# A minibinder against a Niallia DNA-binding protein

The target is a DNA-binding protein from Niallia, possibly a single domain of it. Its binding site spans the N-terminal segment, the helix that follows, and a neighbouring patch of strands, loops and helix. All structures and binding effects described here come from computation, not measurement.

Target sequence: MISISNEKELRSYIQDQLLFTSEAAELLECSRQAISLAVKNGTLEPVKDTGKERLFLRSDINAYKERRSRK

Starting binder sequence: MNNEFLNEENLEENKAMLAIFKKELARAEKEMKKIAEEGKKSGKEEEAKRKLQRLFLYLAATGLEAFESKGLGESEVMKELMELYNKLLAQ

The two are predicted to dock like this:
Amino acid sequence: MISISNEKELRSYIQDQLLFTSEAAELLECSRQAISLAVKNGTLEPVKDTGKERLFLRSDINAYKERRSRK
Amino acid sequence: MNNEFLNEENLEENKAMLAIFKKELARAEKEMKKIAEEGKKSGKEEEAKRKLQRLFLYLAATGLEAFESKGLGESEVMKELMELYNKLLAQ
């Protein structure tokens, strides 16, 4: 991985890697309810669930998208 | 002005919040070093790296949540996160 040399680079990295539910839904081209169901079923895990917001790793969302499209 | 957020009462609360976050980071750093060592020993360095990224991003999200509630100390939390990242993930 590449060194981060300032706060703007760190913020950009974090913002790029962490997706809110709405951003995950956009990437997966599905409803927020579909994401909630996937979490409930254990097929998608948030990295953090604060009760207010769920956060997902971009890599987890991309992997889920790949699994779904391979049917 | 932003100085109203930095009065003496807010500074005391921010110091306490930063101290708690620093303790949390120190405990997490210890765990991350264990993960890195186990990855090296088992030859599973890529898997260990993913675990480190996940834990780091969890810590970053926790710190950013604290920032949102106060609006103070963000720069110091970012500096602590940057040090941790460069120590354990950039290598």

The binder meets the site with its second and third helices. Each round is compared with the baseline, the best design so far.

## The interface rim and the target's first helix

Round 1 changes glutamate 68 to aspartate, and the binder is now predicted to bind the target more readily. Neither side chain, on helix 2, holds a steady contact. Elsewhere, binder Phe56, Tyr85 and Leu88 gain packing on target Ile14, Leu10 and Met1, respectively, while binder Lys49 and Asn86 lose contacts. Any benefit is presumably indirect. Asp68 joins the baseline.

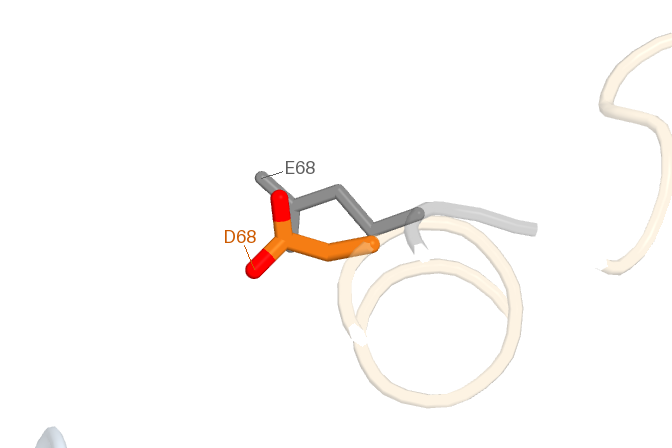
Glutamate 68 to aspartate, with the old side chain gray and the new one orange; target residues, blue in the close-ups, are too distant to be drawn here. Throughout, dashed lines are the polar contacts of just the one model drawn; a bond that most other predictions lack is treated as absent in the text.

In round 2, there is reason to expect that methionine 82 to isoleucine makes binding neither stronger nor weaker. On helix 3, methionine packs against target Ile4, Ser5, Asn6 and Leu10, whereas the shorter isoleucine reaches only Asn6 and Leu10. Binder Leu81 picks up Leu10 as Tyr85 lets go of it, so gains and losses may cancel. The baseline stays.

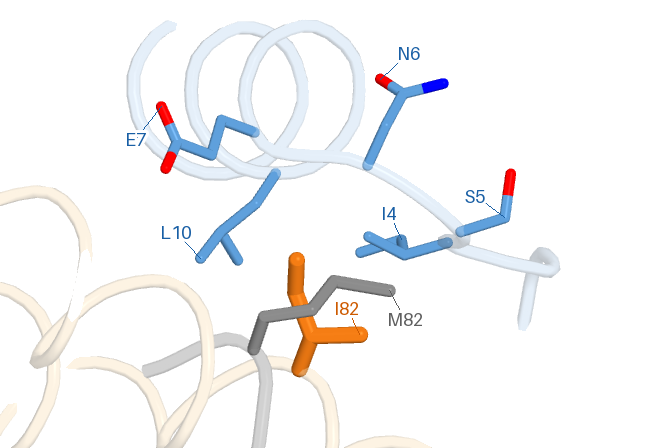
Methionine 82 to isoleucine, with target Ile4, Ser5, Asn6, Glu7 and Leu10.

If alanine 60 is changed to aspartate, as in round 3, the binder is predicted to bind far worse. Alanine, on helix 2, sits against target Ile14, and the variant cannot be placed on the target with confidence. Pressing a larger, charged group against a hydrophobic side chain is likely costly, because it sheds water without gaining a partner. Ala60 remains.

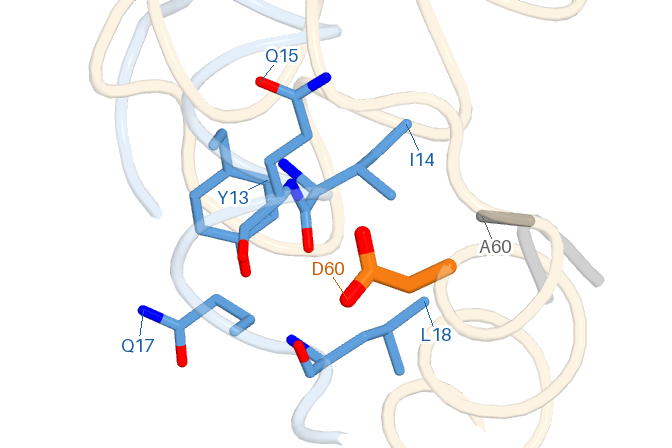
Alanine 60 to aspartate, laid onto the earlier design's pose, with target Tyr13, Ile14, Gln15, Gln17 and Leu18.

Round 4 looks at serine 75 to isoleucine, and the predicted call is reduced binding. Serine, on helix 3, grazes target Glu7, while isoleucine makes no lasting contact. Binder Leu88 and Leu89 also come away from target Met1. A small polar residue may suit the neighbouring carboxylate better, though that does not explain the distant losses. The change is dropped.

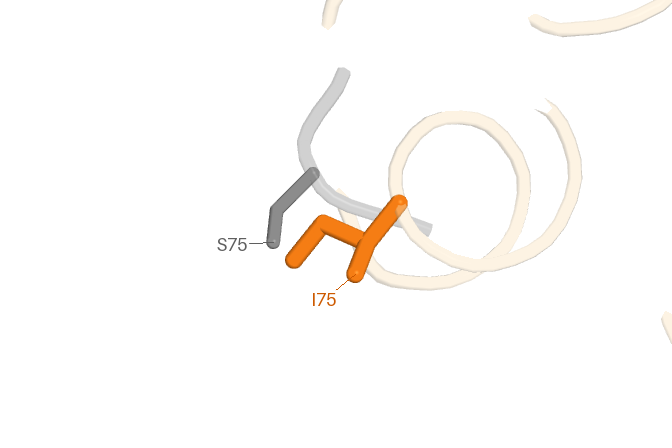
Serine 75 to isoleucine, with no target residue near enough to draw.

Round 5 pairs leucine 64 to asparagine with leucine 81 to methionine, which together disfavor binding in the prediction. Leu64, on helix 2, lightly touches target Ile14, and Leu81, on helix 3, brushes both Leu10 and Ile14. Asparagine loses its contact and methionine keeps only Leu10. Binder Tyr58, Tyr85 and Leu88 lose packing too. Thinner cover over Ile14 is a plausible cause, but neither change can be blamed alone. Both are dropped.

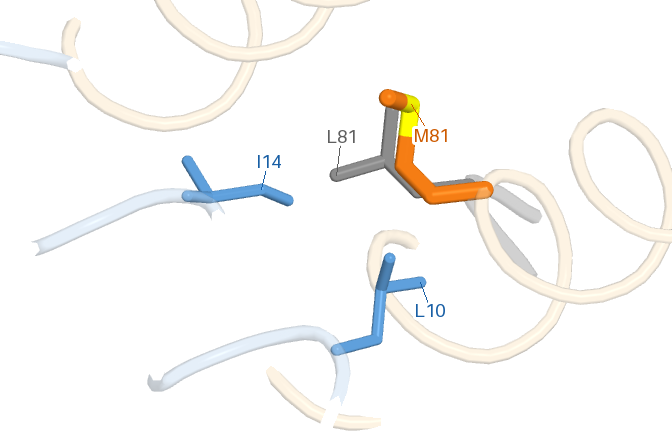
Leucine 81 to methionine, with target Leu10 and Ile14.

Round 6 changes leucine 81 to histidine, and the modelled binder now binds far less readily. Leucine's light contacts with target Leu10 and Ile14 give way to a complex with no reliable arrangement. A polar, rigid ring probably fits poorly in this hydrophobic spot, and it may disturb the binder's own packing as well. Leu81 remains.

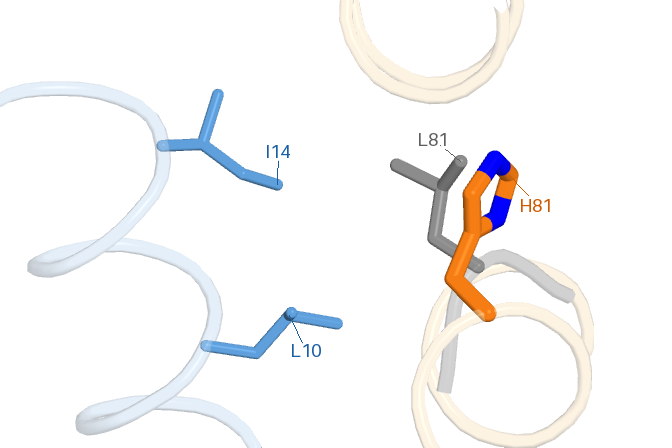
Leucine 81 to histidine, with target Leu10 and Ile14.

In round 7, there is reason to expect that methionine 78 to alanine weakens binding. From helix 3, methionine lies across target Glu7, Leu10 and Arg11, but alanine reaches only Glu7. Binder Asp68 gains a salt bridge to Arg11 and Gln53 a hydrogen bond to target Gln17, while Glu74 moves close to the like-charged Glu7. The new polar contacts apparently cannot make up for the lost packing. The baseline stays.

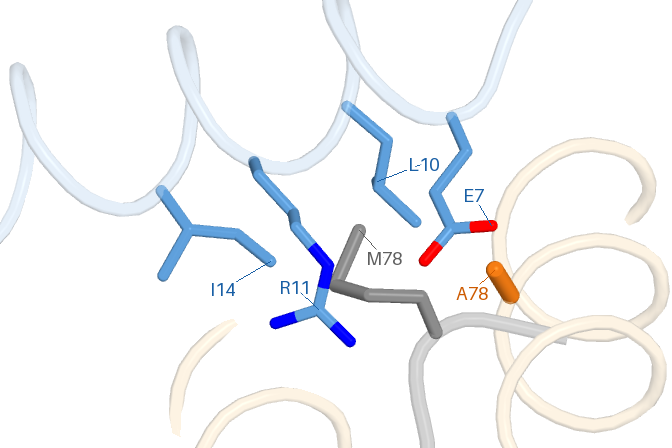
Methionine 78 to alanine, with target Glu7, Leu10, Arg11 and Ile14.

If phenylalanine 56 becomes leucine and glutamate 74 becomes aspartate, as in round 8, the binder is expected to bind worse. The helix 2 phenylalanine packs on target Leu10 and Ile14, where leucine only skims Leu10. On helix 3, glutamate's salt bridge to target Arg11 fades to a faint contact with aspartate. Both replacements seem to fall short of their partners, though their separate costs are unknown. Neither is kept.

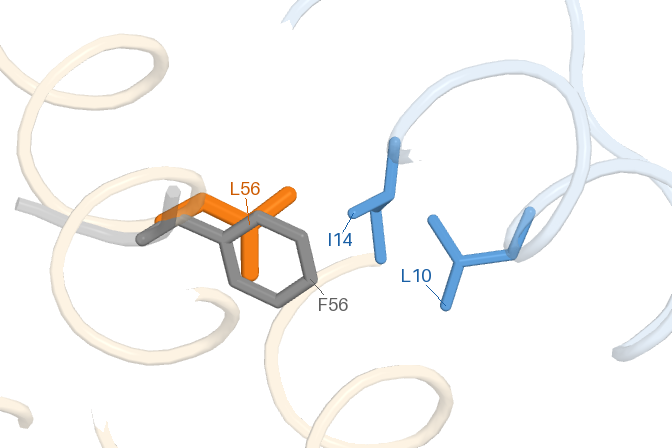
Phenylalanine 56 to leucine, with target Leu10 and Ile14.

## The strands around target Lys48

Round 9 looks at alanine 61 to valine, and the predicted call is enhanced binding. On helix 2, alanine packs on target Lys48, whereas valine packs on Leu55. Binder Arg50 gains target Leu57 and Ser59, and Lys49 regains Met1, although binder Phe56 and Leu57 give up some packing. Valine's extra methyl groups may fill space against the hydrophobic strand and reseat the helix. Val61 joins the baseline.

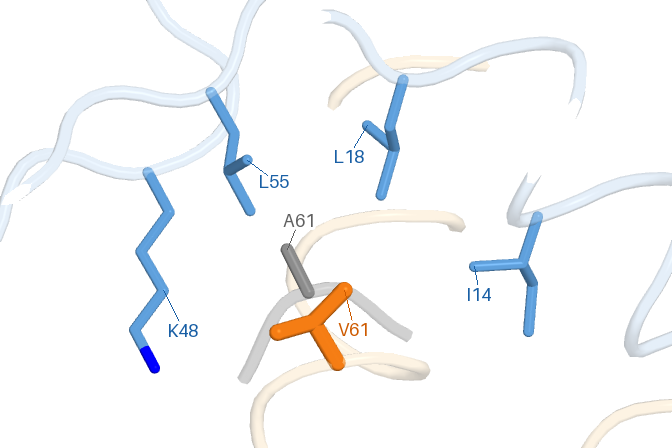
Alanine 61 to valine, with target Ile14, Leu18, Lys48 and Leu55.

In round 10, glutamate 65 to glutamine, also on helix 2, has a neutral predicted influence on binding. A salt bridge with target Lys48 becomes a hydrogen bond to the same residue, and binder Lys49 loses Met1. A polar partner for the lysine appears to be enough, with or without a charge. The baseline keeps Glu65.

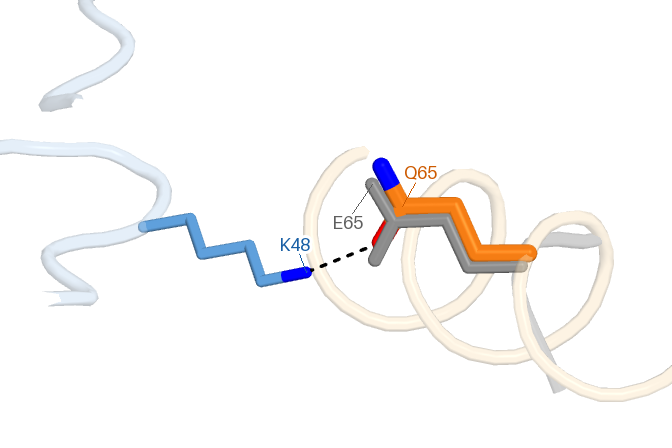
Glutamate 65 to glutamine, with target Lys48.

## The target's N-terminal segment

Round 11 changes methionine 82 to isoleucine on the baseline carrying Val61, and the binder is now predicted to bind more readily. Methionine here packs on target Ile4, Asn6, Glu7 and Leu10. Isoleucine trades Glu7 for Ser5 and holds the rest, including the Ile4 contact it lost in round 2. The earlier neutral result suggests that this branched side chain's fit depends on the surrounding design. Ile82 joins the baseline.

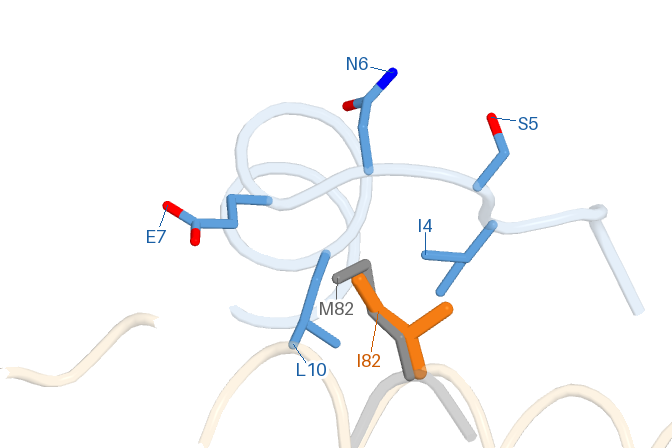
Methionine 82 to isoleucine, with target Ile4, Ser5, Asn6, Glu7 and Leu10.

In round 12, there is reason to expect that tyrosine 85 to histidine leaves binding about as strong as before. Both rings, on helix 3, pack against target Met1, Ile2, Ile4 and Tyr13 and hydrogen-bond to the Ile2 backbone. Binder Gln53 and Leu89 add packing on Met1 and Ile2, respectively. Histidine seems to supply the same pairing of flat surface and polar group. The baseline keeps Tyr85.

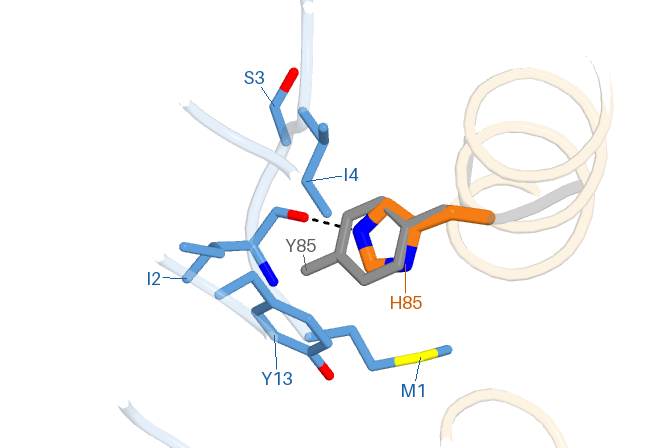
Tyrosine 85 to histidine, with target Met1, Ile2, Ser3, Ile4 and Tyr13.

If tyrosine 58 becomes glycine and tyrosine 85 becomes phenylalanine, as in round 13, the binder is predicted to bind worse. Tyr58, on helix 2, covers target Val47 and Lys48, while glycine hardly reaches Val47 and tends to destabilize helices. Phe85 keeps target Ile4 and Tyr13 and gains Ser3, but loses Met1, Ile2 and the backbone hydrogen bond. Either change could account for the decline, which comes despite new Lys48 contacts from binder Val61 and Thr62. Both are dropped.

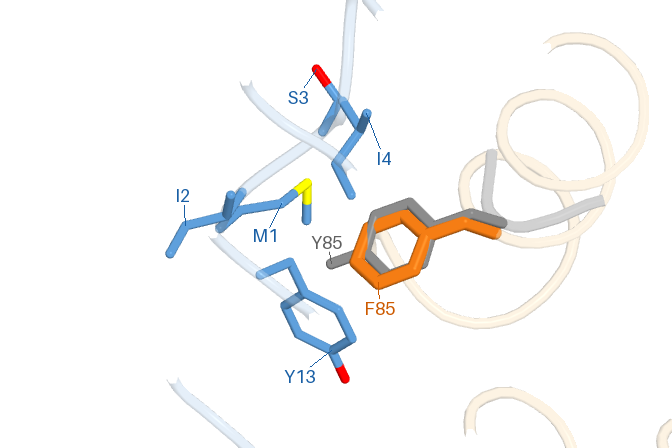
Tyrosine 85 to phenylalanine, with target Met1, Ile2, Ser3, Ile4 and Tyr13.

Round 14 looks at leucine 89 to phenylalanine, and the predicted call is essentially no effect on binding. Either side chain packs on target Met1 from the end of helix 3. Binder Asn86 and Ala90 gain Ser3, while Tyr85 loses packing on Ile2. The larger ring finds no new partner of its own, and the baseline stays.

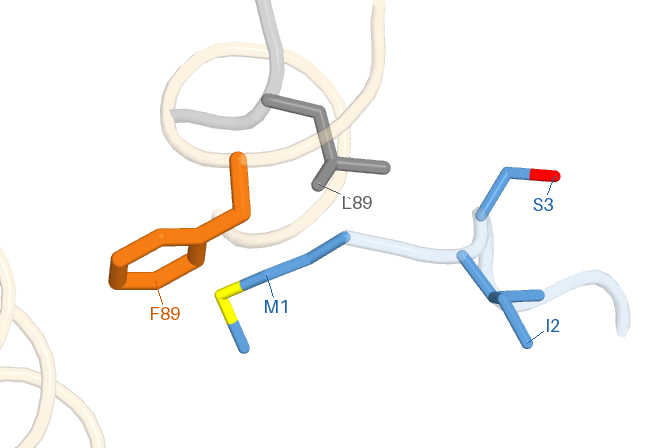
Leucine 89 to phenylalanine, with target Met1, Ile2 and Ser3.

In round 15, leucine 89 to glutamate has a neutral influence on computed binding. Packing on target Met1 dwindles to a light touch, and binder Lys49 and Tyr85 lose Met1 as well. Since both an aromatic ring and a charge are tolerated, position 89 probably contributes little. Leu89 remains.

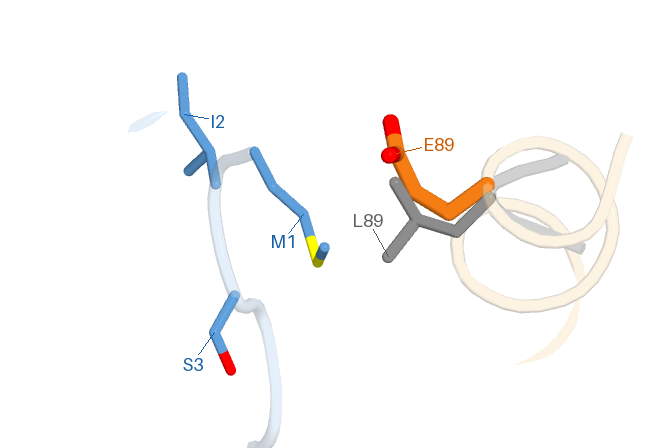
Leucine 89 to glutamate, with target Met1, Ile2 and Ser3.

Round 16 changes isoleucine 35 to threonine and alanine 90 to valine, and the binder is now predicted to bind more readily. Position 35, on helix 1, has no steady target contact in either form. In the terminal loop, valine packs on target Ser3 where alanine had no firm contact, and binder Asn86 also gains Ser3. Meanwhile, binder Ala60 loses Ile14, Ser75 loses a hydrogen bond to Glu7, and Glu65 nears the like-charged target Glu53. The Ser3 packing may help, but the two changes are not separated. Both join the baseline.

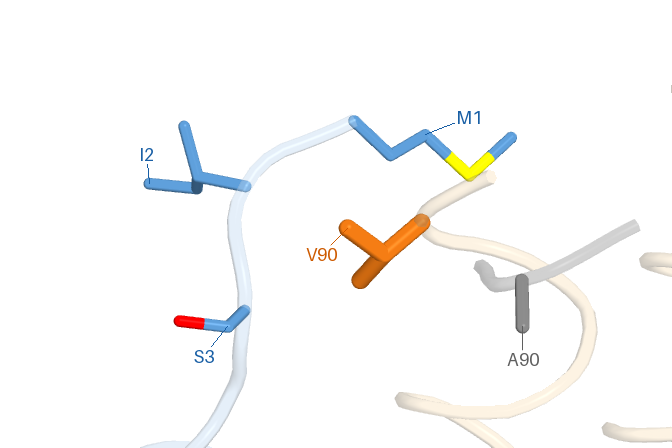
Alanine 90 to valine, with the old binder laid onto the new pose beside target Met1, Ile2 and Ser3.

## The whole interface

The best design overall carries Thr35, Val61, Asp68, Ile82 and Val90. It is predicted to bind far better than the starting binder, with a confidently modelled interface.

Final binder sequence: MNNEFLNEENLEENKAMLAIFKKELARAEKEMKKTAEEGKKSGKEEEAKRKLQRLFLYLAVTGLEAFDSKGLGESEVMKELIELYNKLLVQ

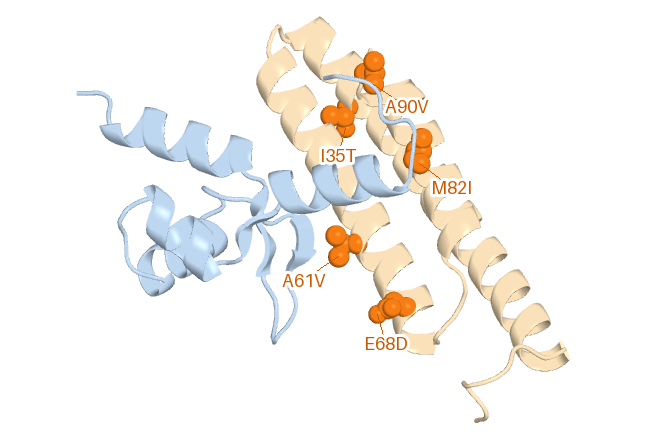
The whole final complex, with the target pale blue, the binder pale orange and side chains that differ from the start as orange spheres.

## What the target wants

The predictions favor hydrophobic cover over target Leu10, Tyr13 and Ile14, supplied by binder Phe56, Leu57, Met78, Leu81 and Ile82. They favor keeping the long side chain at 78, leucine at 81 and alanine at 60. Valine is preferred to alanine at 61, although its Leu55 contact does not persist in the final model.

Along the target's N-terminal segment, binder position 85 suits a ring that can hydrogen-bond to the Ile2 backbone, while 89 is permissive. Around the hydrophobic centre, binder Glu74 pairs with target Arg11, Arg50 and Arg54 pair with Asp60, and Tyr58 covers Val47 and Lys48. Binder position 65 can meet Lys48 with either an acid or an amide.

The clearest things to avoid, by these predictions, are aspartate at binder position 60 and histidine at 81, both of which bring polar groups to the hydrophobic patch. Isoleucine at 75 and alanine at 78 are also disfavored. Shortening binder residues 56 and 74, replacing leucines 64 and 81, and replacing tyrosines 58 and 85 each fare worse as pairs, so the individual costs remain uncertain.